Interviewer: An arginine projects from a helix in the middle of this site. The target is a killer suppression protein from Candidatus Falkowbacteria: MEIHYTKKALKKMCPDWQCIRSFGDLIGRITLRRIIELKAAACLEDLKNAPGRHEELKGDRRLQLSCRLDASRRLIYTPFGNPSDYIENNGLVWKKVNAVEIIEAVNYHQE

The starting minibinder is: MKEYTIQAVLLQDGRLYYFVNPTGDDDRLVAEIDAAHDDETILPGLSPRSQAEILAAFRKLAAEMRAAGKNILIGTVTVDD

Modelled complex:
Amino acid sequence: MEIHYTKKALKKMCPDWQCIRSFGDLIGRITLRRIIELKAAACLEDLKNAPGRHEELKGDRRLQLSCRLDASRRLIYTPFGNPSDYIENNGLVWKKVNAVEIIEAVNYHQE
Amino acid sequence: MKEYTIQAVLLQDGRLYYFVNPTGDDDRLVAEIDAAHDDETILPGLSPRSQAEILAAFRKLAAEMRAAGKNILIGTVTVDD
């Protein structure tokens, strides 16, 4: 699918090799794998059973999604485009999401 | 015997990637292979026979993926290492 980046994410993750420079060899290569998976998917529904445990977030990150980089790290992204195209009954319709914006990688591990 | 999860990923521009990780441990990437390049950067710590088995499993998985009209498909392969 079509991939967009926030200004911050663009600097850290685009072009592809930048993930390795930003996050190191291990996390950078997993981050790249997740981005390649997003690029290959026709819509979010294609990722439902894929590696990375893609899931909708709650609370302040409602309507955003995460996927796994490791035990504590996640890649955060959101549907890109007009919300009326992918929101029905106040819920995200994965089959109708065909573009995303990558927001950031987050680390819940304290260090 | 070890079990690996294998994944074939087809980009819209026709680039084909292969990913491999130990089953249950997908945050530990063993290898990524751009199928368009003849890359012998091979799975570290595996015998030549086990690597050949994994590569054969990738080719079968990619064929299944194309036949199903999918861009992402996952499978497993068990090797004796």

How do we judge changes to it?

Designer: Nothing is measured in a lab: the structures are predicted, and each effect is judged by how a model scores the interface. That arginine is the target's R33. The residues we change are always the binder's, and the partners they touch are the target's.

Interviewer: Start with I72M and I74Y, on the fourth strand. I72 rests against E37, A40 and A41, and I74 against A50 and P51.

Designer: The variant ranks higher than the start, and both changes stay. M72 touches E37, while Y74 lies against P51 and hydrogen-bonds to E37. Tyrosine's ring and hydroxyl plausibly suit this mixed surface, though either change could be responsible.

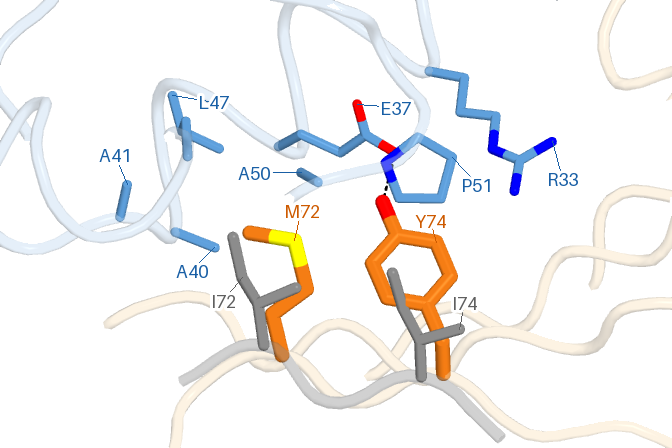
I72M and I74Y near target E37, A40 and P51, with old side chains gray, new ones orange and target residues blue. Only one of the repeated predictions is pictured each time, with dashes for its possible hydrogen bonds; the text counts only contacts that most of the models share.

Interviewer: What about F19Y with E32L? Both are strand positions: F19 covers R33 and I36, and E32 forms a salt bridge with R29.

Designer: It ranks lower than the best design so far. Y19 keeps R33 but leaves I36, and the leucine trades the salt bridge for contact with the target's L32. Either loss might contribute.

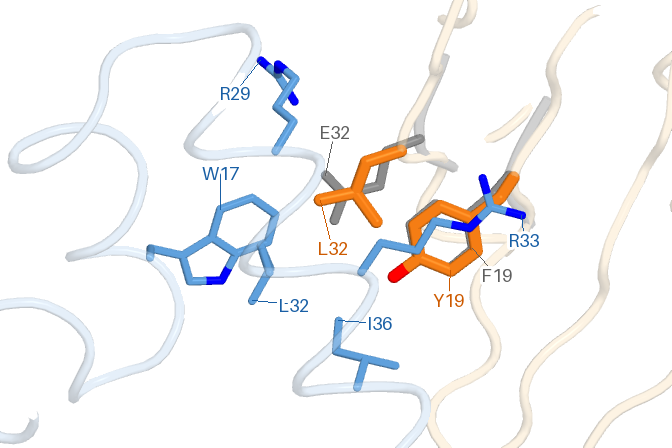
F19Y and E32L beside target R29, L32, R33 and I36.

Interviewer: Suppose F19Y comes with E32R and D27N. The loop residue D27 pairs with R68 and touches D70.

Designer: The ranking hardly moves. Y19 again leaves I36, N27 retains only D70, and R32 grazes the target's L32 and I36. Apparently neither salt bridge is essential in this combination.

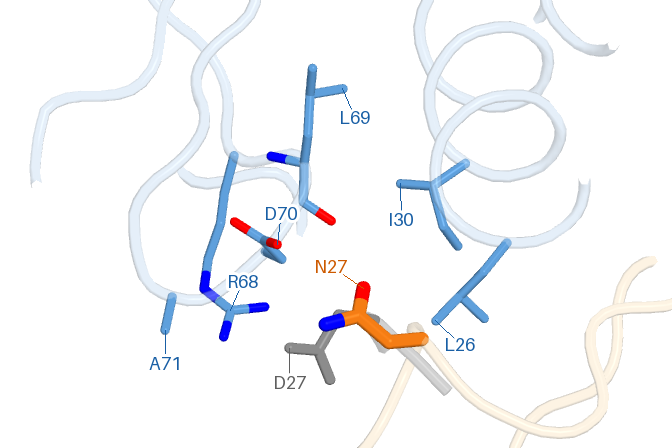
D27N near target R68, D70 and A71.

Interviewer: And D27L alone, at that same contact with R68 and D70?

Designer: That is predicted to impair binding severely. The binder shifts, L27 lands against R33, and the binder's N21 loses its hydrogen bond to R33. Since asparagine was tolerated, polarity probably matters here more than charge.

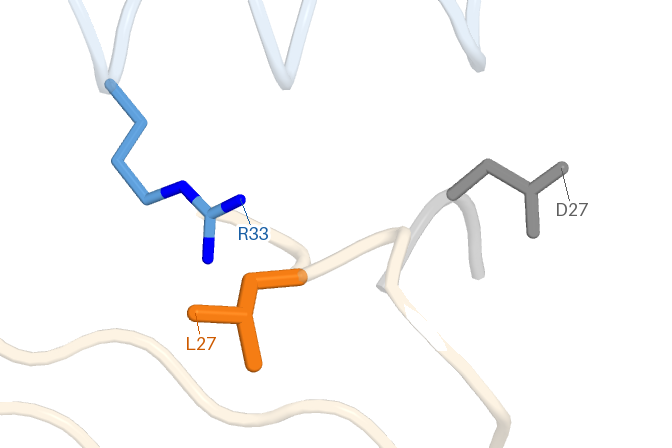
D27L by target R33, with the old binder laid onto the new pose.

Interviewer: Next, Q7T and E32D. On the first strand, Q7 hydrogen-bonds to R33 and E37, while E32 pairs with R29.

Designer: This variant is inferior by the score. D32 preserves the salt bridge, but T7 reaches only R33, and the binder's Y74 also lets go of E37. Threonine may be too short, though it isn't tested alone.

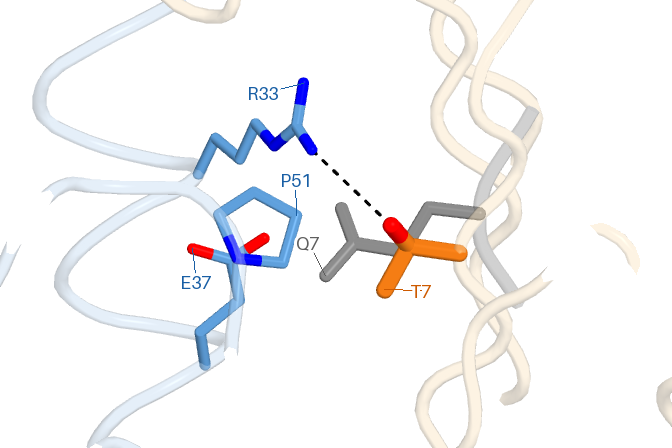
Q7T near target R33, E37 and P51.

Interviewer: What if E32N is the only change at that salt bridge?

Designer: Predicted binding is essentially unchanged. N32 only brushes the target's R29 and L32, so the charge pair seems to add little.

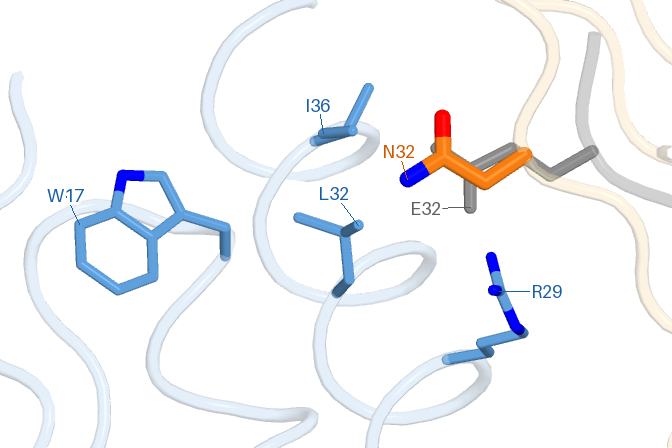
E32N near target R29, L32 and I36.

Interviewer: Now V9L, L11I and F19Y. On the first strand, V9 touches I36, and L11 touches K39 and A40. F19 covers R33 and I36.

Designer: They rank level with the best design so far. L9 extends to E37 and A40, and I11 keeps leucine's partners. But Y19 leaves I36 and the binder's N71 leaves A40, so gains and losses may cancel.

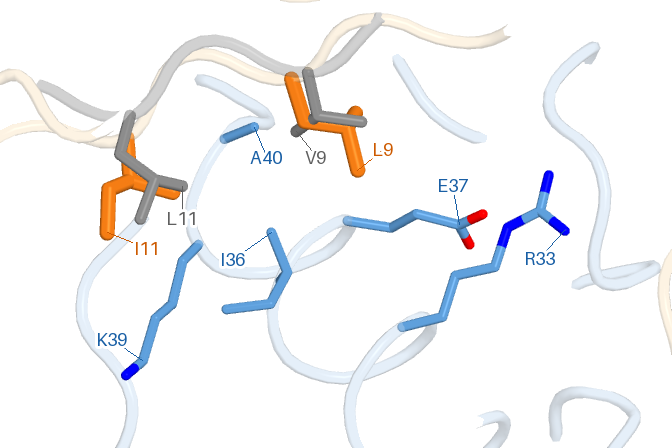
L11I and V9L along target I36, E37, K39 and A40.

Interviewer: How about R28E, E32M and T41W? R28 and T41 sit in loops without stable partners, and E32 pairs with R29.

Designer: This set is expected to enhance affinity, and all three carry forward. M32 nestles against the target's L32, E28 skims L26, and W41 finds no lasting partner. Flexible nonpolar packing may help, but leucine made that contact in a lower-ranked variant, and methionine's effect isn't isolated.

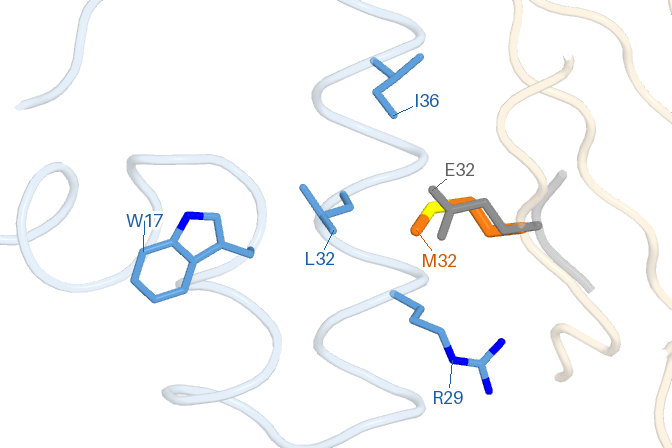
E32M near target R29, L32 and I36.

Interviewer: Then L10M, where the first-strand leucine scarcely reaches A40?

Designer: The score shows no real difference. Methionine is just as peripheral, which likely explains it.

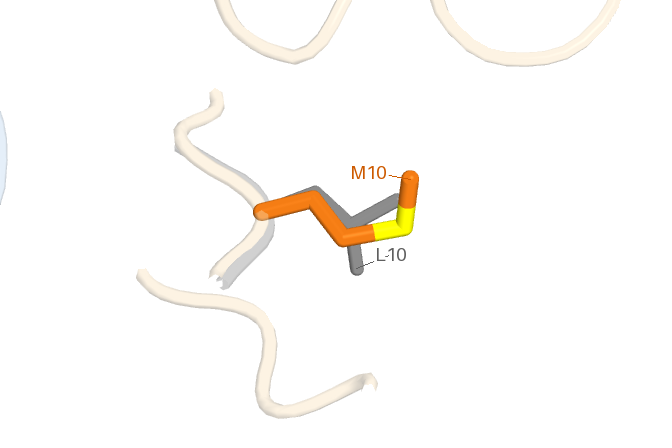
L10M, with no target residue close enough to draw.

Interviewer: Take N21F with Y74Q. From the second strand, N21 hydrogen-bonds to R33, while Y74 engages E37 and P51.

Designer: The pair ranks far lower. F21 leans on R33 without the hydrogen bond, Q74 hardly reaches P51, and the binder's M72 loses E37 and A41. Losing either the polar amide at 21 or the ring at 74 could account for it.

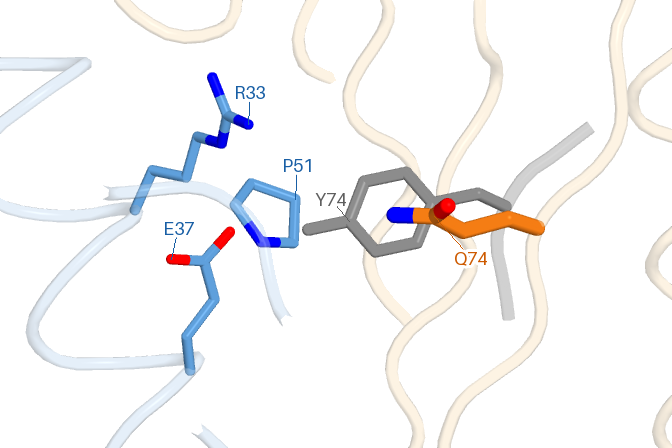
Y74Q near target R33, E37 and P51.

Interviewer: And L29E with N71L, both in loops? L29 lies against R29 and I30, with a backbone hydrogen bond to R29. N71 touches A40 and hydrogen-bonds to its backbone.

Designer: Expected affinity drops sharply. E29 merely grazes the target's L26, and L71 only skims A40. Each swap seems mismatched: a charge replaces nonpolar packing, and leucine's side chain cannot hydrogen-bond.

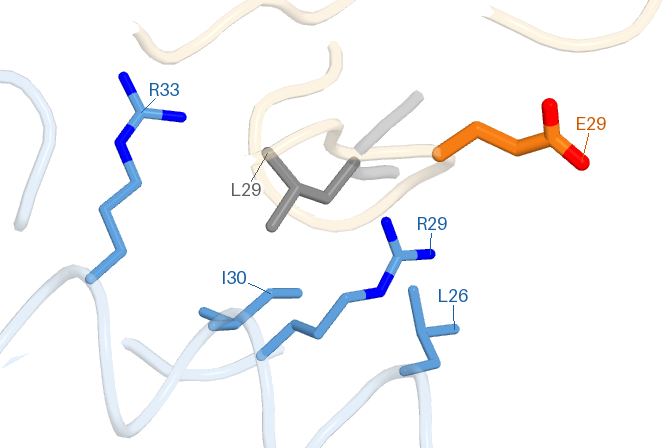
L29E near target L26, R29, I30 and R33.

Interviewer: Consider L11F, Y17M and Y74W. L11 touches K39 and A40, Y17 on the second strand meets I36, and Y74 engages E37 and P51.

Designer: By the score, this is much inferior. F11 moves to I36, and M17 has no consistent partner. W74 spreads over N49, A50 and P51, but it and the binder's Q7 both lose hydrogen bonds to E37. The bulkier rings may disturb the fit, though blame can't be apportioned.

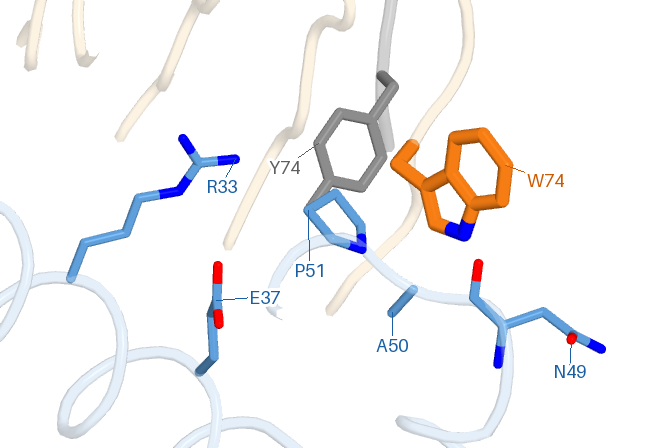
Y74W near target E37, N49, A50 and P51.

Interviewer: What does D26W do? In the best design so far, that loop aspartate only brushes I30 and P51.

Designer: It is predicted to improve binding, and it stays. W26 settles against P51. Aromatic rings pack well on proline, which is the likely benefit of this single change.

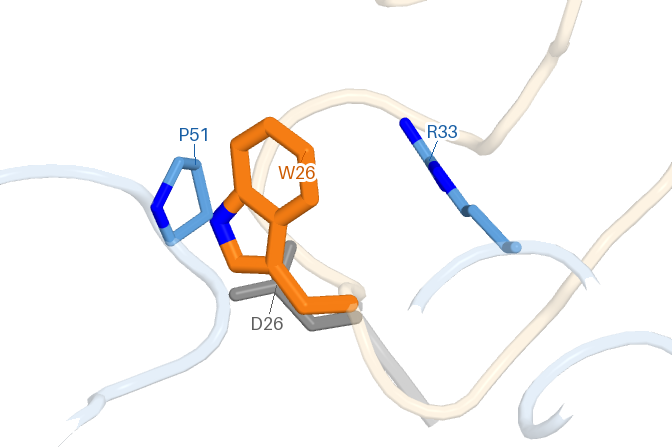
D26W near target R33 and P51.

Interviewer: And V9L by itself, where valine touches I36?

Designer: It ranks lower. L9 again adds E37 and A40, but the binder's N71 stops packing on A40, and L29 loses its backbone hydrogen bond. Leucine may crowd its neighbours, a cost not evident in the earlier combination.

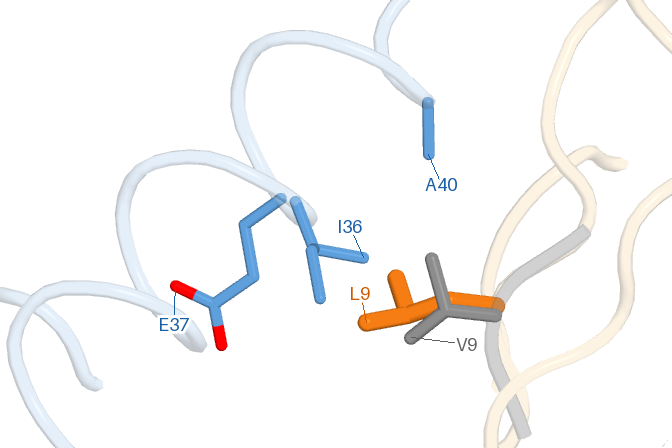
V9L against target I36, E37 and A40.

Interviewer: What about F19Q with M32L? F19 covers R33 and I36, and M32 meets the target's L32.

Designer: Predicted binding is badly impaired. The model can't place the binder reliably, so there are no contacts to interpret. Removing the central ring is a plausible cause, but leucine at 32 has also appeared in a lower-ranked variant.

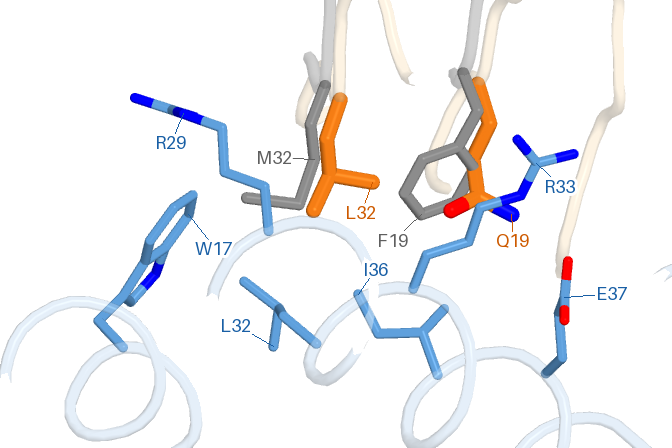
M32L and F19Q near target L32, R33 and I36.

Interviewer: And L29K? That leucine now lies across R29, I30 and R33.

Designer: It is expected to reduce affinity greatly. K29 only skims the target's L26, and the binder's D27 loses D70. Variants with either charge here fare poorly, suggesting that this spot needs nonpolar packing.

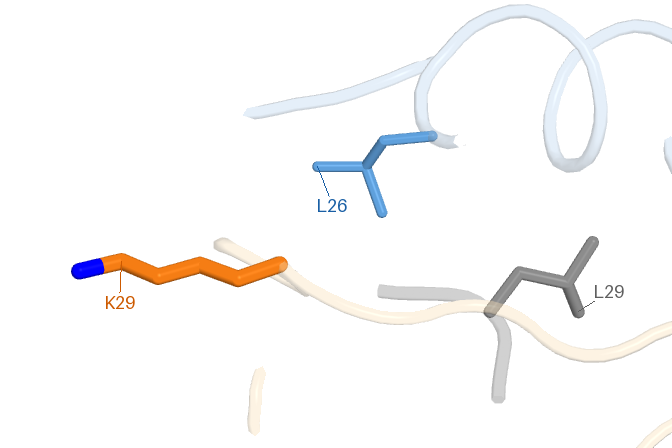
L29K near target L26, with the old binder laid onto the new pose.

Interviewer: Which design comes out on top?

Designer: The one combining D26W, R28E, E32M, T41W, I72M and I74Y. It ranks far higher than the start, with a confidently predicted interface: MKEYTIQAVLLQDGRLYYFVNPTGDWDELVAMIDAAHDDEWILPGLSPRSQAEILAAFRKLAAEMRAAGKNMLYGTVTVDD

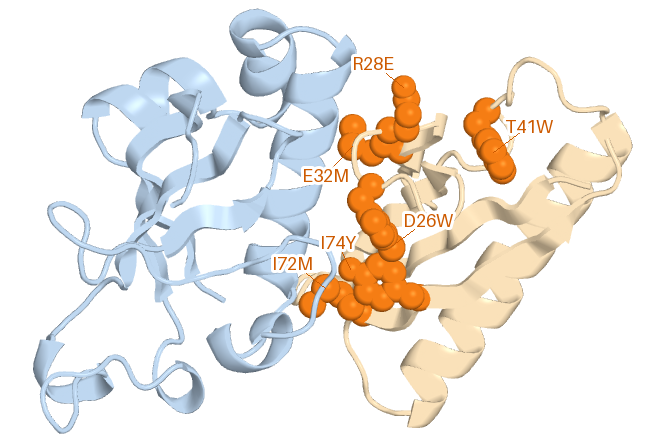
The final complex, target pale blue and binder pale orange, with side chains that differ from the start as orange spheres.

Interviewer: So what does this target want?

Designer: The predictions favor nonpolar cover along its helix, with polar anchors alongside. The clearest evidence supports leucine at binder position 29 against R29, I30 and R33, tryptophan at 26 on P51, a compact valine at 9 on I36, and a small polar residue at 27 near R68 and D70.

Combined changes suggest keeping aromatic rings at 17 and 19 over I36, leucine or isoleucine at 11, tyrosine at 74 by P51, and methionines at 32 and 72. They also favor the hydrogen-bonding amides of binder Q7, N21 and N71, facing target E37, R33 and A40.

The predictions argue against charge at 29, leucine at 27 and extra bulk at 9, and give little reason to protect the salt bridge at 32.